# Mutations in a minibinder designed against ribonuclease VapC

The target was ribonuclease VapC from Bosea sp. CRIB-10.

Target sequence: MTGMAVVDASVAMKWFIDEEDVDKAELLLRSRELIAPAIILSEVGNGLWSKRGTSNIDRDLGRDLIGELPQLLKEIVPIEGLMRDATQFAFDLDRPIYDCIYLALAIQRRLPLVTADKRFIGKLDGQDFAIPVIALPRYQP

Starting minibinder sequence: MEEYREKAARVLEEIIERLEEKAERTGEPISRQFIRIHRILAIRLEFALDRGDPEYVEVVISIAEKVIEAIQ

Predicted structure:
């Protein structure tokens, strides 16, 4: 339990793209074992595609690296066991299911969730999920 | 583990050498994405070495070798 965290695509994108708070995304990767639900793969792949015109993406590198993303993580968790809780959270928080899958994993594993998505963090303020939800800019080991 | 540290250092150096050679050949600056990836691989190699996990060191070296192949 100690020393692991759940990360989402907003954090993982900073490993591949030079964006805000890349130093904190690096610190996280240096200091903790990381897990994520399997949807992170499609979300990072979509993120690379979405930024193709503004971030000078090397398409062959992006294609090859998405296949290796699981190797940077301790565990990629299948989503079927997360979906009941994630669906409840999506309705309760009025958020798309995609964000809530990460929250469900963090709660089920009793691990912190680290995210760079400011709107998702904003929806979580004042909520008690019995696990820390950490904004990436405030991450410390 | 010393052998693994040497191998990790060599593969990371080769990435930089290949990126510099490409930039000199093409007249283009080194790709920011490749610089990011090099840094991430260095972080994971140090993580694996510090834990004494030679199997994971080899996994990350394999990724680094694929990055080298991608530098044209």
């Amino acid at each position: 339990m100690t020393g692991m965290a759940v990360v989402d695509a907003s954090v993982a994108m900073k490993w591949f793209i030079d964006e805000e708070d890349v130093d904190k995304a690096e610190l996280l990767l240096r200091s903790r074992e990381l897990i994520a639900p399997a949807i992170i793969l499609s979300e990072v792949g979509n993120g690379l595609w979405s930024k193709r015109g503004t971030s000078n993406i090397d398409r062959d590198l992006g294609r090859d690296l998405i296949g290796e993303l699981p190797q940077l993580l301790k565990e990629i968790v299948p989503i079927e066991g997360l979906m009941r809780d994630a669906t409840q959270f999506a309705f309760d928080l009025d958020r798309p299911i995609y964000d809530c899958i990460y929250l469900a994993l963090a709660i089920q594993r009793r691990l912190p969730l680290v995210t760079a998505d400011k709107r998702f963090i904003g929806k979580l303020d004042g909520q008690d999920f019995a696990i820390p939800v950490i904004a990436l800019p405030r991450y410390q080991p | 583990m010393e052998e693994y540290r040497e191998k990790a250092a060599r593969v990371l150096e080769e990435i930089i050498e290949r990126l510099e050679e490409k930039a000199e050949r093409t007249g283009e600056p080194i790709s920011r994405q490749f610089i990011r990836i090099h840094r991430i691989l260095a972080i994971r190699l140090e993580f694996a070495l510090d834990r004494g996990d030679p199997e994971y060191v080899e996994v990350v070296i394999s990724i680094a070798e694929k990055v080298i192949e991608a530098i044209q």

All structures and binding outcomes here were predicted computationally, and none was measured in an experiment.

## Trial 1: p.Tyr56Arg

With p.Tyr56Arg, in the binder's third helix, predicted binding was improved over the starting design. Tyrosine had hydrogen-bonded to the backbone of target Gln71, and arginine also formed a hydrogen bond with that residue. The flexible, charged side chain may have suited this polar site better, although so similar a contact explained little. This variant became the reference, the best design so far.

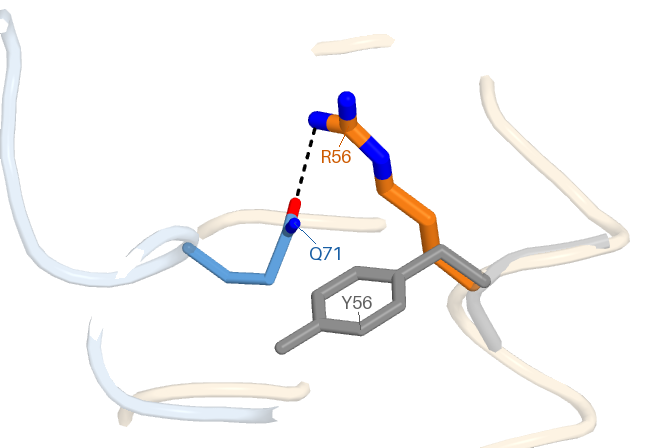
The p.Tyr56Arg site beside target Gln71, with the old binder laid onto the new pose, the old side chain gray, the new one orange and target residues blue. Throughout, dashed lines are the polar contacts of just the one model drawn; a bond that most other predictions lack is treated as absent in the text.

## Trial 2: p.Arg36Gly

Computed binding went down sharply with p.Arg36Gly, in the second helix. Binder Arg36 had lain against target Trp15, Phe16, Ile17, Asp18 and Val22 and formed a salt bridge with Glu26. The glycine variant could not be placed reliably on the target. Glycine offers neither packing surface nor charge, and it also tends to destabilize helices.

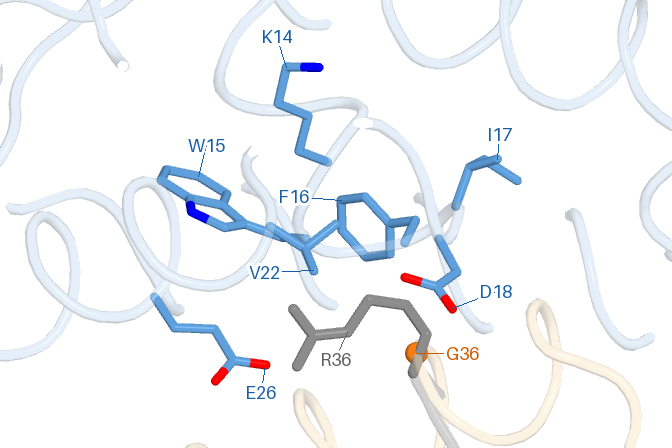
The p.Arg36Gly site with target residues Lys14 to Asp18, Val22 and Glu26.

## Trial 3: p.Glu46Asp

The mutation p.Glu46Asp left predicted binding essentially unchanged. Both acids formed a salt bridge from the second helix to target Arg30, so the pairing apparently tolerated a side chain one carbon shorter. The reference kept Glu46.

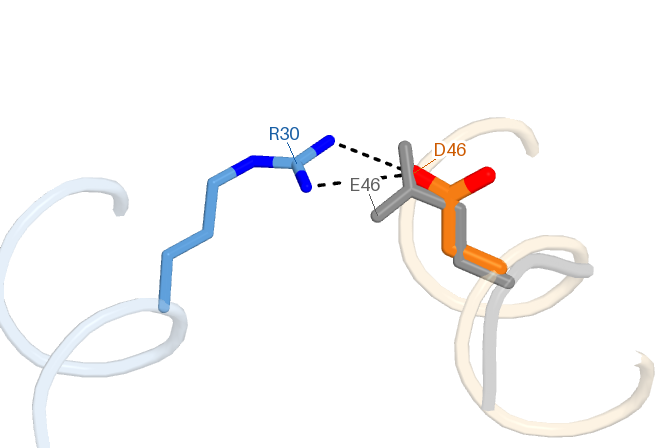
The p.Glu46Asp site beside target Arg30.

## Trial 4: p.Arg36Met and p.Arg51Tyr

The variant combining p.Arg36Met and p.Arg51Tyr was inferior by the score. Methionine still touched target Ile17, Asp18 and Val22, but lost Trp15, Phe16 and the salt bridge to Glu26. At the end of the second helix, Tyr51 had no stable contact, whereas arginine had hydrogen-bonded to the backbone of target Gln71. Binder Gln33 gained packing on target Ile57. Either arginine's removal could have caused the decline, and neither mutation was kept.

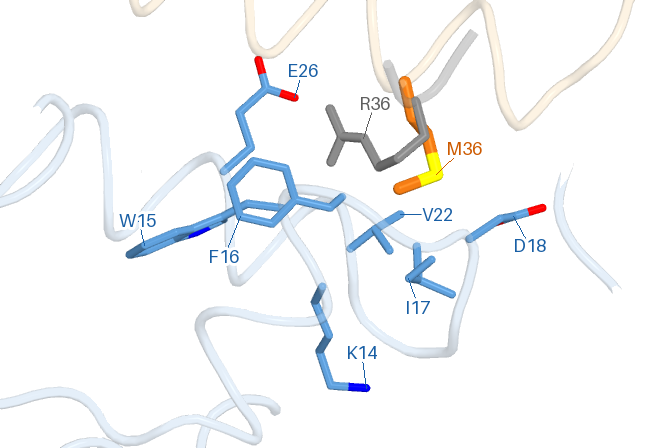
The p.Arg36Met site with target residues Lys14 to Asp18, Val22 and Glu26.

## Trial 5: p.Val60His

Predicted affinity was lower with p.Val60His, in the third helix. Valine had only grazed target Glu68, while histidine rested on Leu72. The helix gained other contacts with target Gln71 and Glu68, but binder Arg36 lost its packing on target Ile17. A polar ring may have been a poor partner for leucine, though the contacts gave no clear explanation. Val60 was retained.

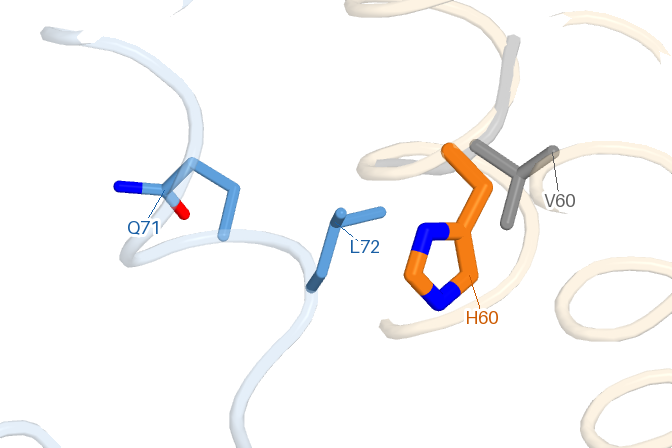
The p.Val60His site near target Gln71 and Leu72, with the old binder laid onto the new pose.

## Trial 6: p.Ala70Leu

The modelled interface improved with p.Ala70Leu, near the end of the third helix. Alanine had made no consistent contact, whereas leucine reached target Asp58 and Leu61. Binder Ile37 also gained packing on target Ile57, and binder Val67 on target Leu61. The longer side chain probably filled space at the edge of the interface, and it was carried forward.

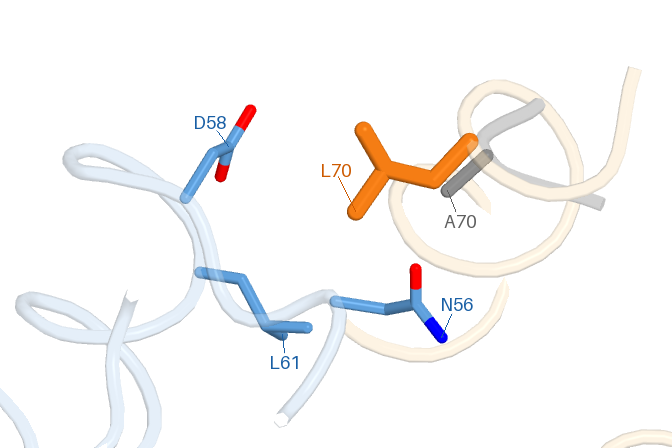
The p.Ala70Leu site with target Asn56, Asp58 and Leu61.

## Trial 7: p.Ile43Val

Computed binding stayed about level after p.Ile43Val, in the second helix. Isoleucine had contacted target Glu26, Leu29 and Arg30, and the smaller valine kept Glu26 and Leu29. Packing against Arg30 therefore seemed dispensable. The reference remained as it was.

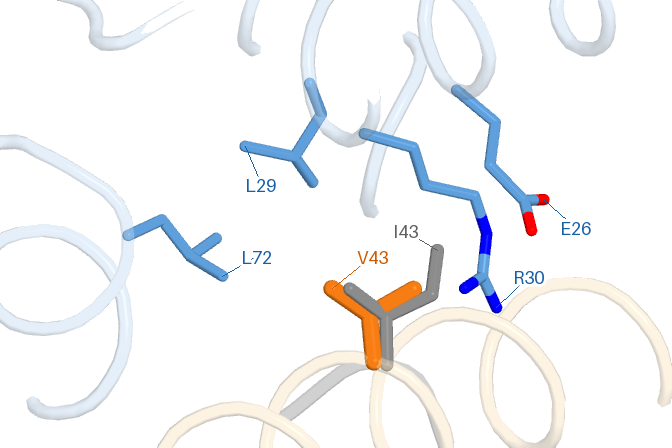
The p.Ile43Val site with target Glu26, Leu29, Arg30 and Leu72.

## Trial 8: p.Ile40Val and p.Arg56Asn

Together, p.Ile40Val and p.Arg56Asn reduced predicted binding. Ile40, midway along the second helix, had sat against target Trp15, Phe16 and Leu72, whereas valine touched Trp15 and Leu29. Asn56 scarcely reached target Gln71, to which arginine had hydrogen-bonded. The binder also shifted, and its Gln33 traded backbone hydrogen bonds with target Phe16 and Asp18 for one with Asp58. This trial could not separate the two mutations, and both were discarded.

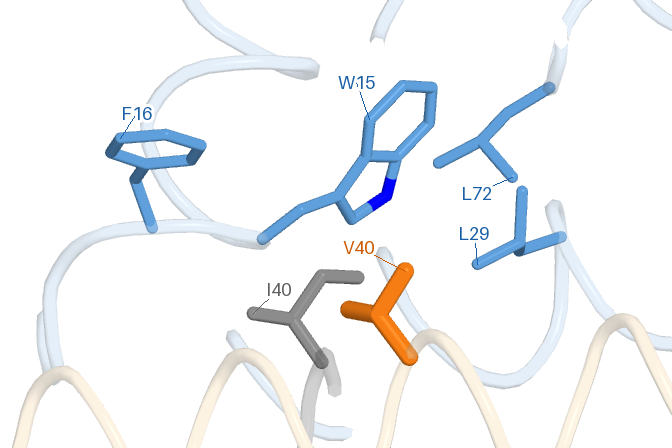
The p.Ile40Val site with target Trp15, Phe16, Leu29 and Leu72.

## Trial 9: p.Ile43Thr and p.Arg44Leu

The pair p.Ile43Thr and p.Arg44Leu, adjacent in the second helix, gave higher predicted affinity. Threonine kept the contact with target Leu29, gave up Glu26 and replaced packing on Arg30 with a hydrogen bond. Arg44 had formed a salt bridge with target Glu68 and touched Gln71 and Leu72; leucine packed against Glu68 and Leu72.

Binder Arg56 gained packing on target Glu68 but lost its hydrogen bond to Gln71. Nonpolar contact with target Leu72 and the new bond to Arg30 could both have helped, and both mutations entered the reference.

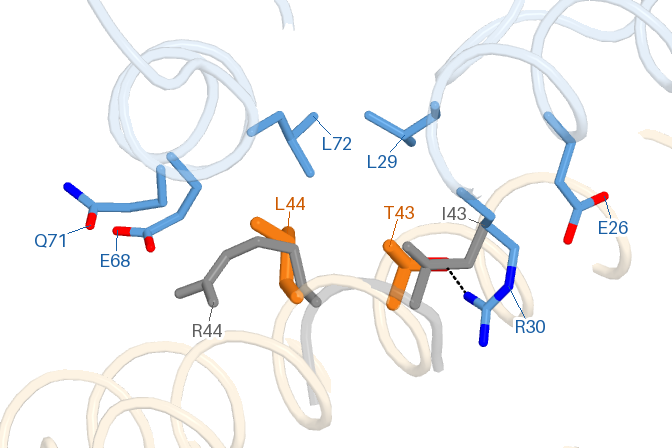
The p.Ile43Thr and p.Arg44Leu sites with target Glu26, Leu29, Arg30, Glu68, Gln71 and Leu72.

## Trial 10: p.Arg39Leu

The modelled interface deteriorated markedly with p.Arg39Leu, in the second helix. Leucine still lay against target Glu26 but could not replace arginine's salt bridge to it. Binder Gln33, Phe34 and Arg36 also lost contacts with target Ser55, Asn56 and Asp18, respectively. This suggested that the acidic site needed a positive partner and that packing alone was insufficient. Arg39 stayed.

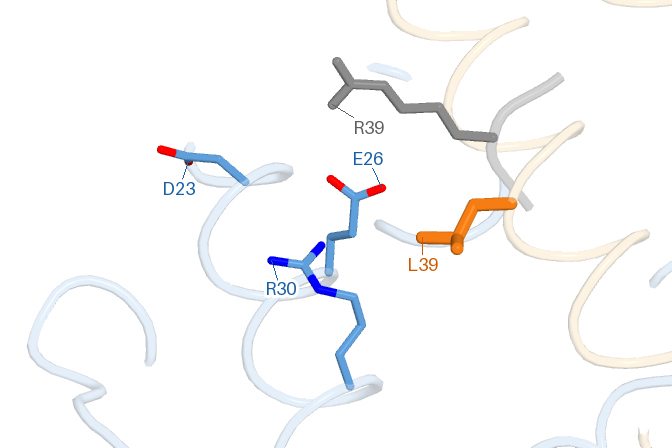
The p.Arg39Leu site with target Asp23, Glu26 and Arg30.

## Trial 11: p.Gln33Met and p.Phe47Tyr

With p.Gln33Met and p.Phe47Tyr, at opposite ends of the second helix, the design was far inferior by the score. Glutamine had hydrogen-bonded to the backbone of target Phe16 and Asp18; methionine, lacking the amide, moved to Ile57, Asp58 and Leu61. Phe47 had rested on target Leu72, whereas tyrosine contacted Met1 and Glu33.

The whole binder shifted, separating its Arg36 from target Trp15 and its Ile40 from target Phe16. Either the missing amide or the added hydroxyl could have been responsible, and neither mutation was adopted.

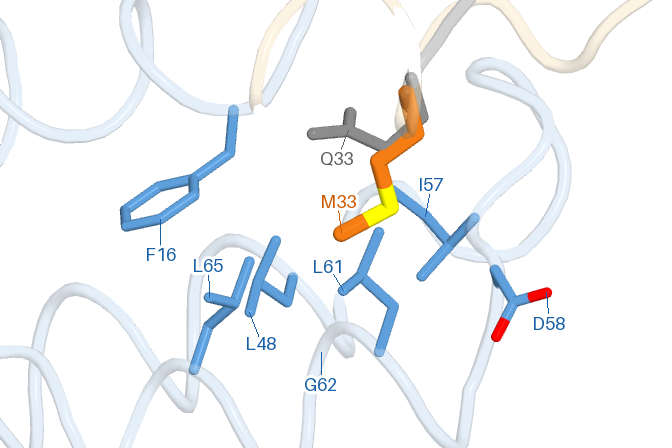
The p.Gln33Met site with target Phe16, Ile57, Asp58 and Leu61 among the residues drawn, and the old binder laid onto the new pose.

## Trial 12: p.Ile40Val

On its own, p.Ile40Val greatly reduced predicted binding. As in trial 8, valine touched target Trp15 and Leu29 but lost Phe16 and Leu72. The binder again moved, and its Gln33 lost the backbone bonds to target Phe16 and Asp18. Isoleucine's one extra carbon appeared necessary to span this hydrophobic patch and hold the pose, so it was retained. The same mutation might have accounted for the decline in trial 8.

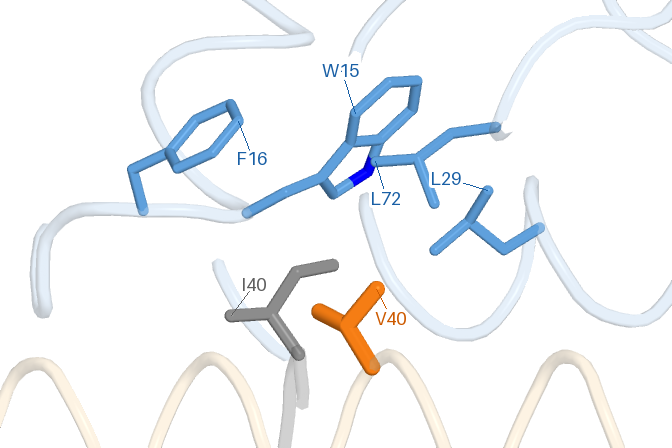
The p.Ile40Val site with target Trp15, Phe16, Leu29 and Leu72.

## Trial 13: p.Lys22His and p.Arg56Asn

Computed binding went up with p.Lys22His and p.Arg56Asn. Position 22, in the first helix, had no lasting target contact with either residue. Asn56 replaced arginine's salt bridge to target Glu68 with a hydrogen bond and still packed on Gln71. Binder Gln33 gained a backbone hydrogen bond to target Ser55, while binder Phe47 and Ile63 gained packing on target Leu29 and Glu68, respectively.

The compact amide may have let the helices settle more closely, but a contribution from His22 could not be excluded. Both mutations were carried forward.

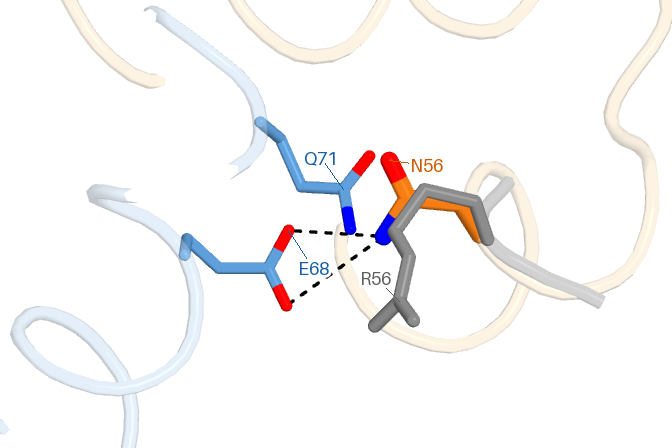
The p.Arg56Asn site with target Glu68 and Gln71.

## Trial 14: p.Leu70Lys

Predicted affinity was about the same with p.Leu70Lys. Lysine exchanged leucine's packing on target Asp58 and Leu61 for a salt bridge with Asp58. The two interactions seemed of similar value at this edge of the interface. The reference kept Leu70.

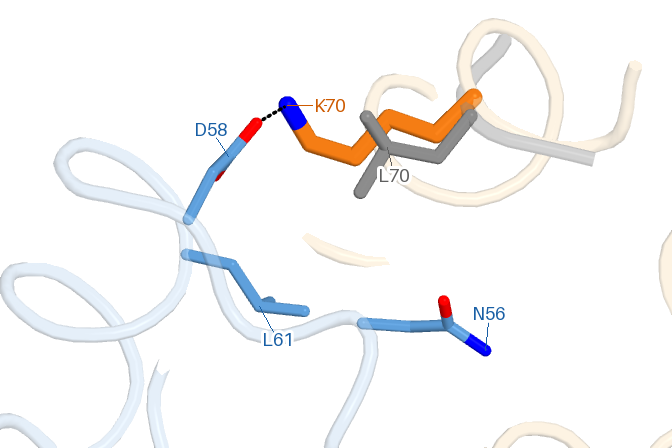
The p.Leu70Lys site with target Asn56, Asp58 and Leu61.

## Trial 15: p.Gln33Leu and p.Leu70Tyr

The combination of p.Gln33Leu and p.Leu70Tyr lowered predicted affinity. Leu33 only brushed target Phe16, where glutamine had hydrogen-bonded to the backbone of Phe16, Asp18 and Ser55. Tyr70 left target Asp58 and Leu61 and made just a marginal contact with Asp60. Binder Arg36 also lost its backbone bond to target Trp15. The result fitted a need for the amide at position 33, but the bulky tyrosine could also have contributed. Neither was kept.

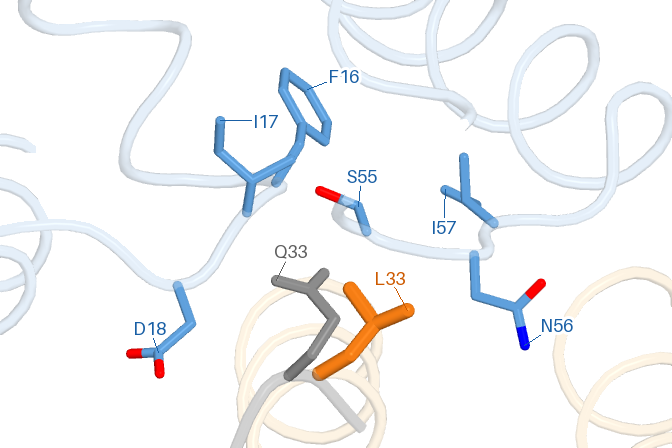
The p.Gln33Leu site with target Phe16, Ile17, Asp18, Ser55, Asn56 and Ile57.

## Trial 16: p.Leu44Arg

The reversion p.Leu44Arg caused a large drop in computed binding. Arginine abandoned target Glu68 and Leu72, instead hydrogen-bonding to the backbone of Leu29 and Arg32 and pairing with Glu33. The binder shifted, and its Gln33 lost the bonds to target Phe16 and Asp18. The new polar contacts apparently could not compensate for the displaced pose. Leu44 was retained, and the result supported a role for it in the gain of trial 9.

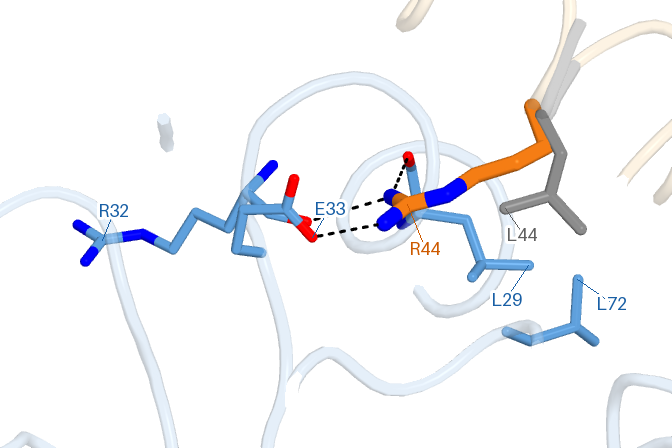
The p.Leu44Arg site with target Leu29, Arg32, Glu33 and Leu72, and the old binder laid onto the new pose.

## Trial 17: p.Lys66Trp

The design carrying p.Lys66Trp, in the third helix, was comparable to the reference by the score. Lysine had formed a salt bridge with target Asp64 but lay near the like-charged Arg63. Tryptophan hydrogen-bonded to target Asp58 and covered Asp58, Asp60 and Leu61. Added packing and relief from repulsion may have roughly offset the lost salt bridge. Lys66 remained.

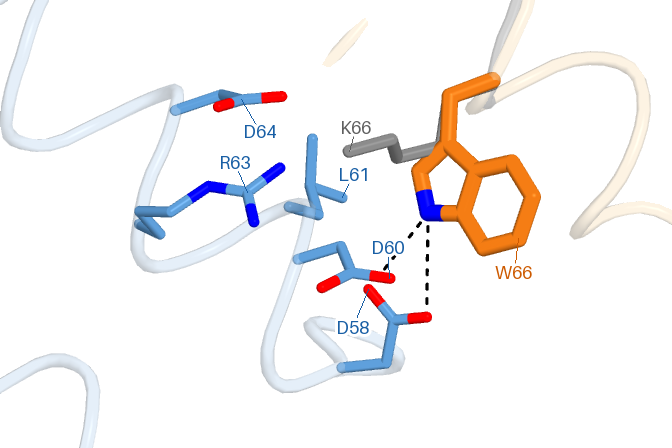
The p.Lys66Trp site with target Asp58, Asp60, Leu61, Arg63 and Asp64.

## Trial 18: p.Glu6Arg and p.Thr43Val

Predicted binding was effectively unchanged by p.Glu6Arg and p.Thr43Val. Position 6, in the first helix, did not engage the target before or after. Val43 lost threonine's hydrogen bond to target Arg30, kept Leu29 and added Glu26. Together with trial 7, this suggested that position 43 accepted several β-branched residues, with the hydrogen bond being optional. The reference was not altered.

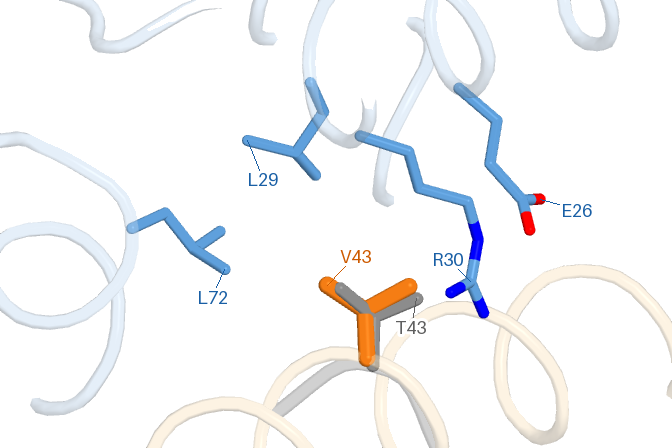
The p.Thr43Val site with target Glu26, Leu29, Arg30 and Leu72.

## Trial 19: p.Arg36Met and p.Glu46Ala

The modelled interface deteriorated with p.Arg36Met and p.Glu46Ala. Methionine kept only target Asp18 and Val22, losing the backbone bond to Trp15, the salt bridge to Glu26 and much of arginine's packing. Alanine removed the salt bridge to target Arg30. Binder Gln33 also lost its bond to target Ser55. The decline agreed with the other replacements of Arg36, although the share due to Ala46 was unresolved. Both mutations were dropped.

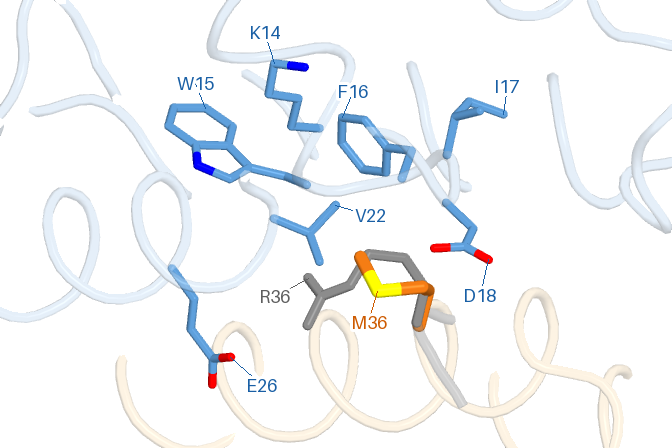
The p.Arg36Met site with target residues Lys14 to Asp18, Val22 and Glu26.

## Final design and the preferences of the target

The best design was that of trial 13. It differed from the start by p.Lys22His, p.Ile43Thr, p.Arg44Leu, p.Tyr56Asn and p.Ala70Leu. Its predicted binding was greatly improved, and its interface was modelled with confidence.

Final sequence: MEEYREKAARVLEEIIERLEEHAERTGEPISRQFIRIHRILATLLEFALDRGDPENVEVVISIAEKVIELIQ

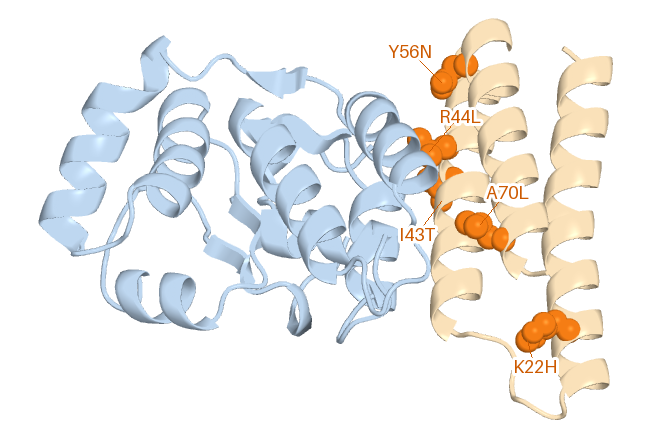
The final complex, with the target pale blue, the binder pale orange and side chains that differ from the start as orange spheres.

The predictions favored an interface carried mainly by the binder's second helix. Arginines at positions 36 and 39 paired with target Glu26, and Arg36 also lay along target residues Trp15 to Asp18. Isoleucine at 40 spanned target Trp15, Phe16 and Leu72, while leucine at 44 and phenylalanine at 47 extended the packing on Leu72. Glutamine at 33 bonded to the target backbone, although it and Phe47 were never mutated alone.

The periphery was more permissive. The models accepted isoleucine, valine or threonine at binder position 43, either acid at 46, and lysine or tryptophan at 66. They favored a residue at 70 that reached target Asp58, such as leucine or lysine, and a polar residue at 56 facing target Glu68 and Gln71.

The predictions argued against removing the charge at binder position 36 or 39, shortening Ile40, placing arginine at 44 or histidine at 60, and, less certainly, making position 33 nonpolar. They gave the most weight to preserving the central packing and salt bridges, since new contacts elsewhere did not make up for a pose that had moved away from target Phe16.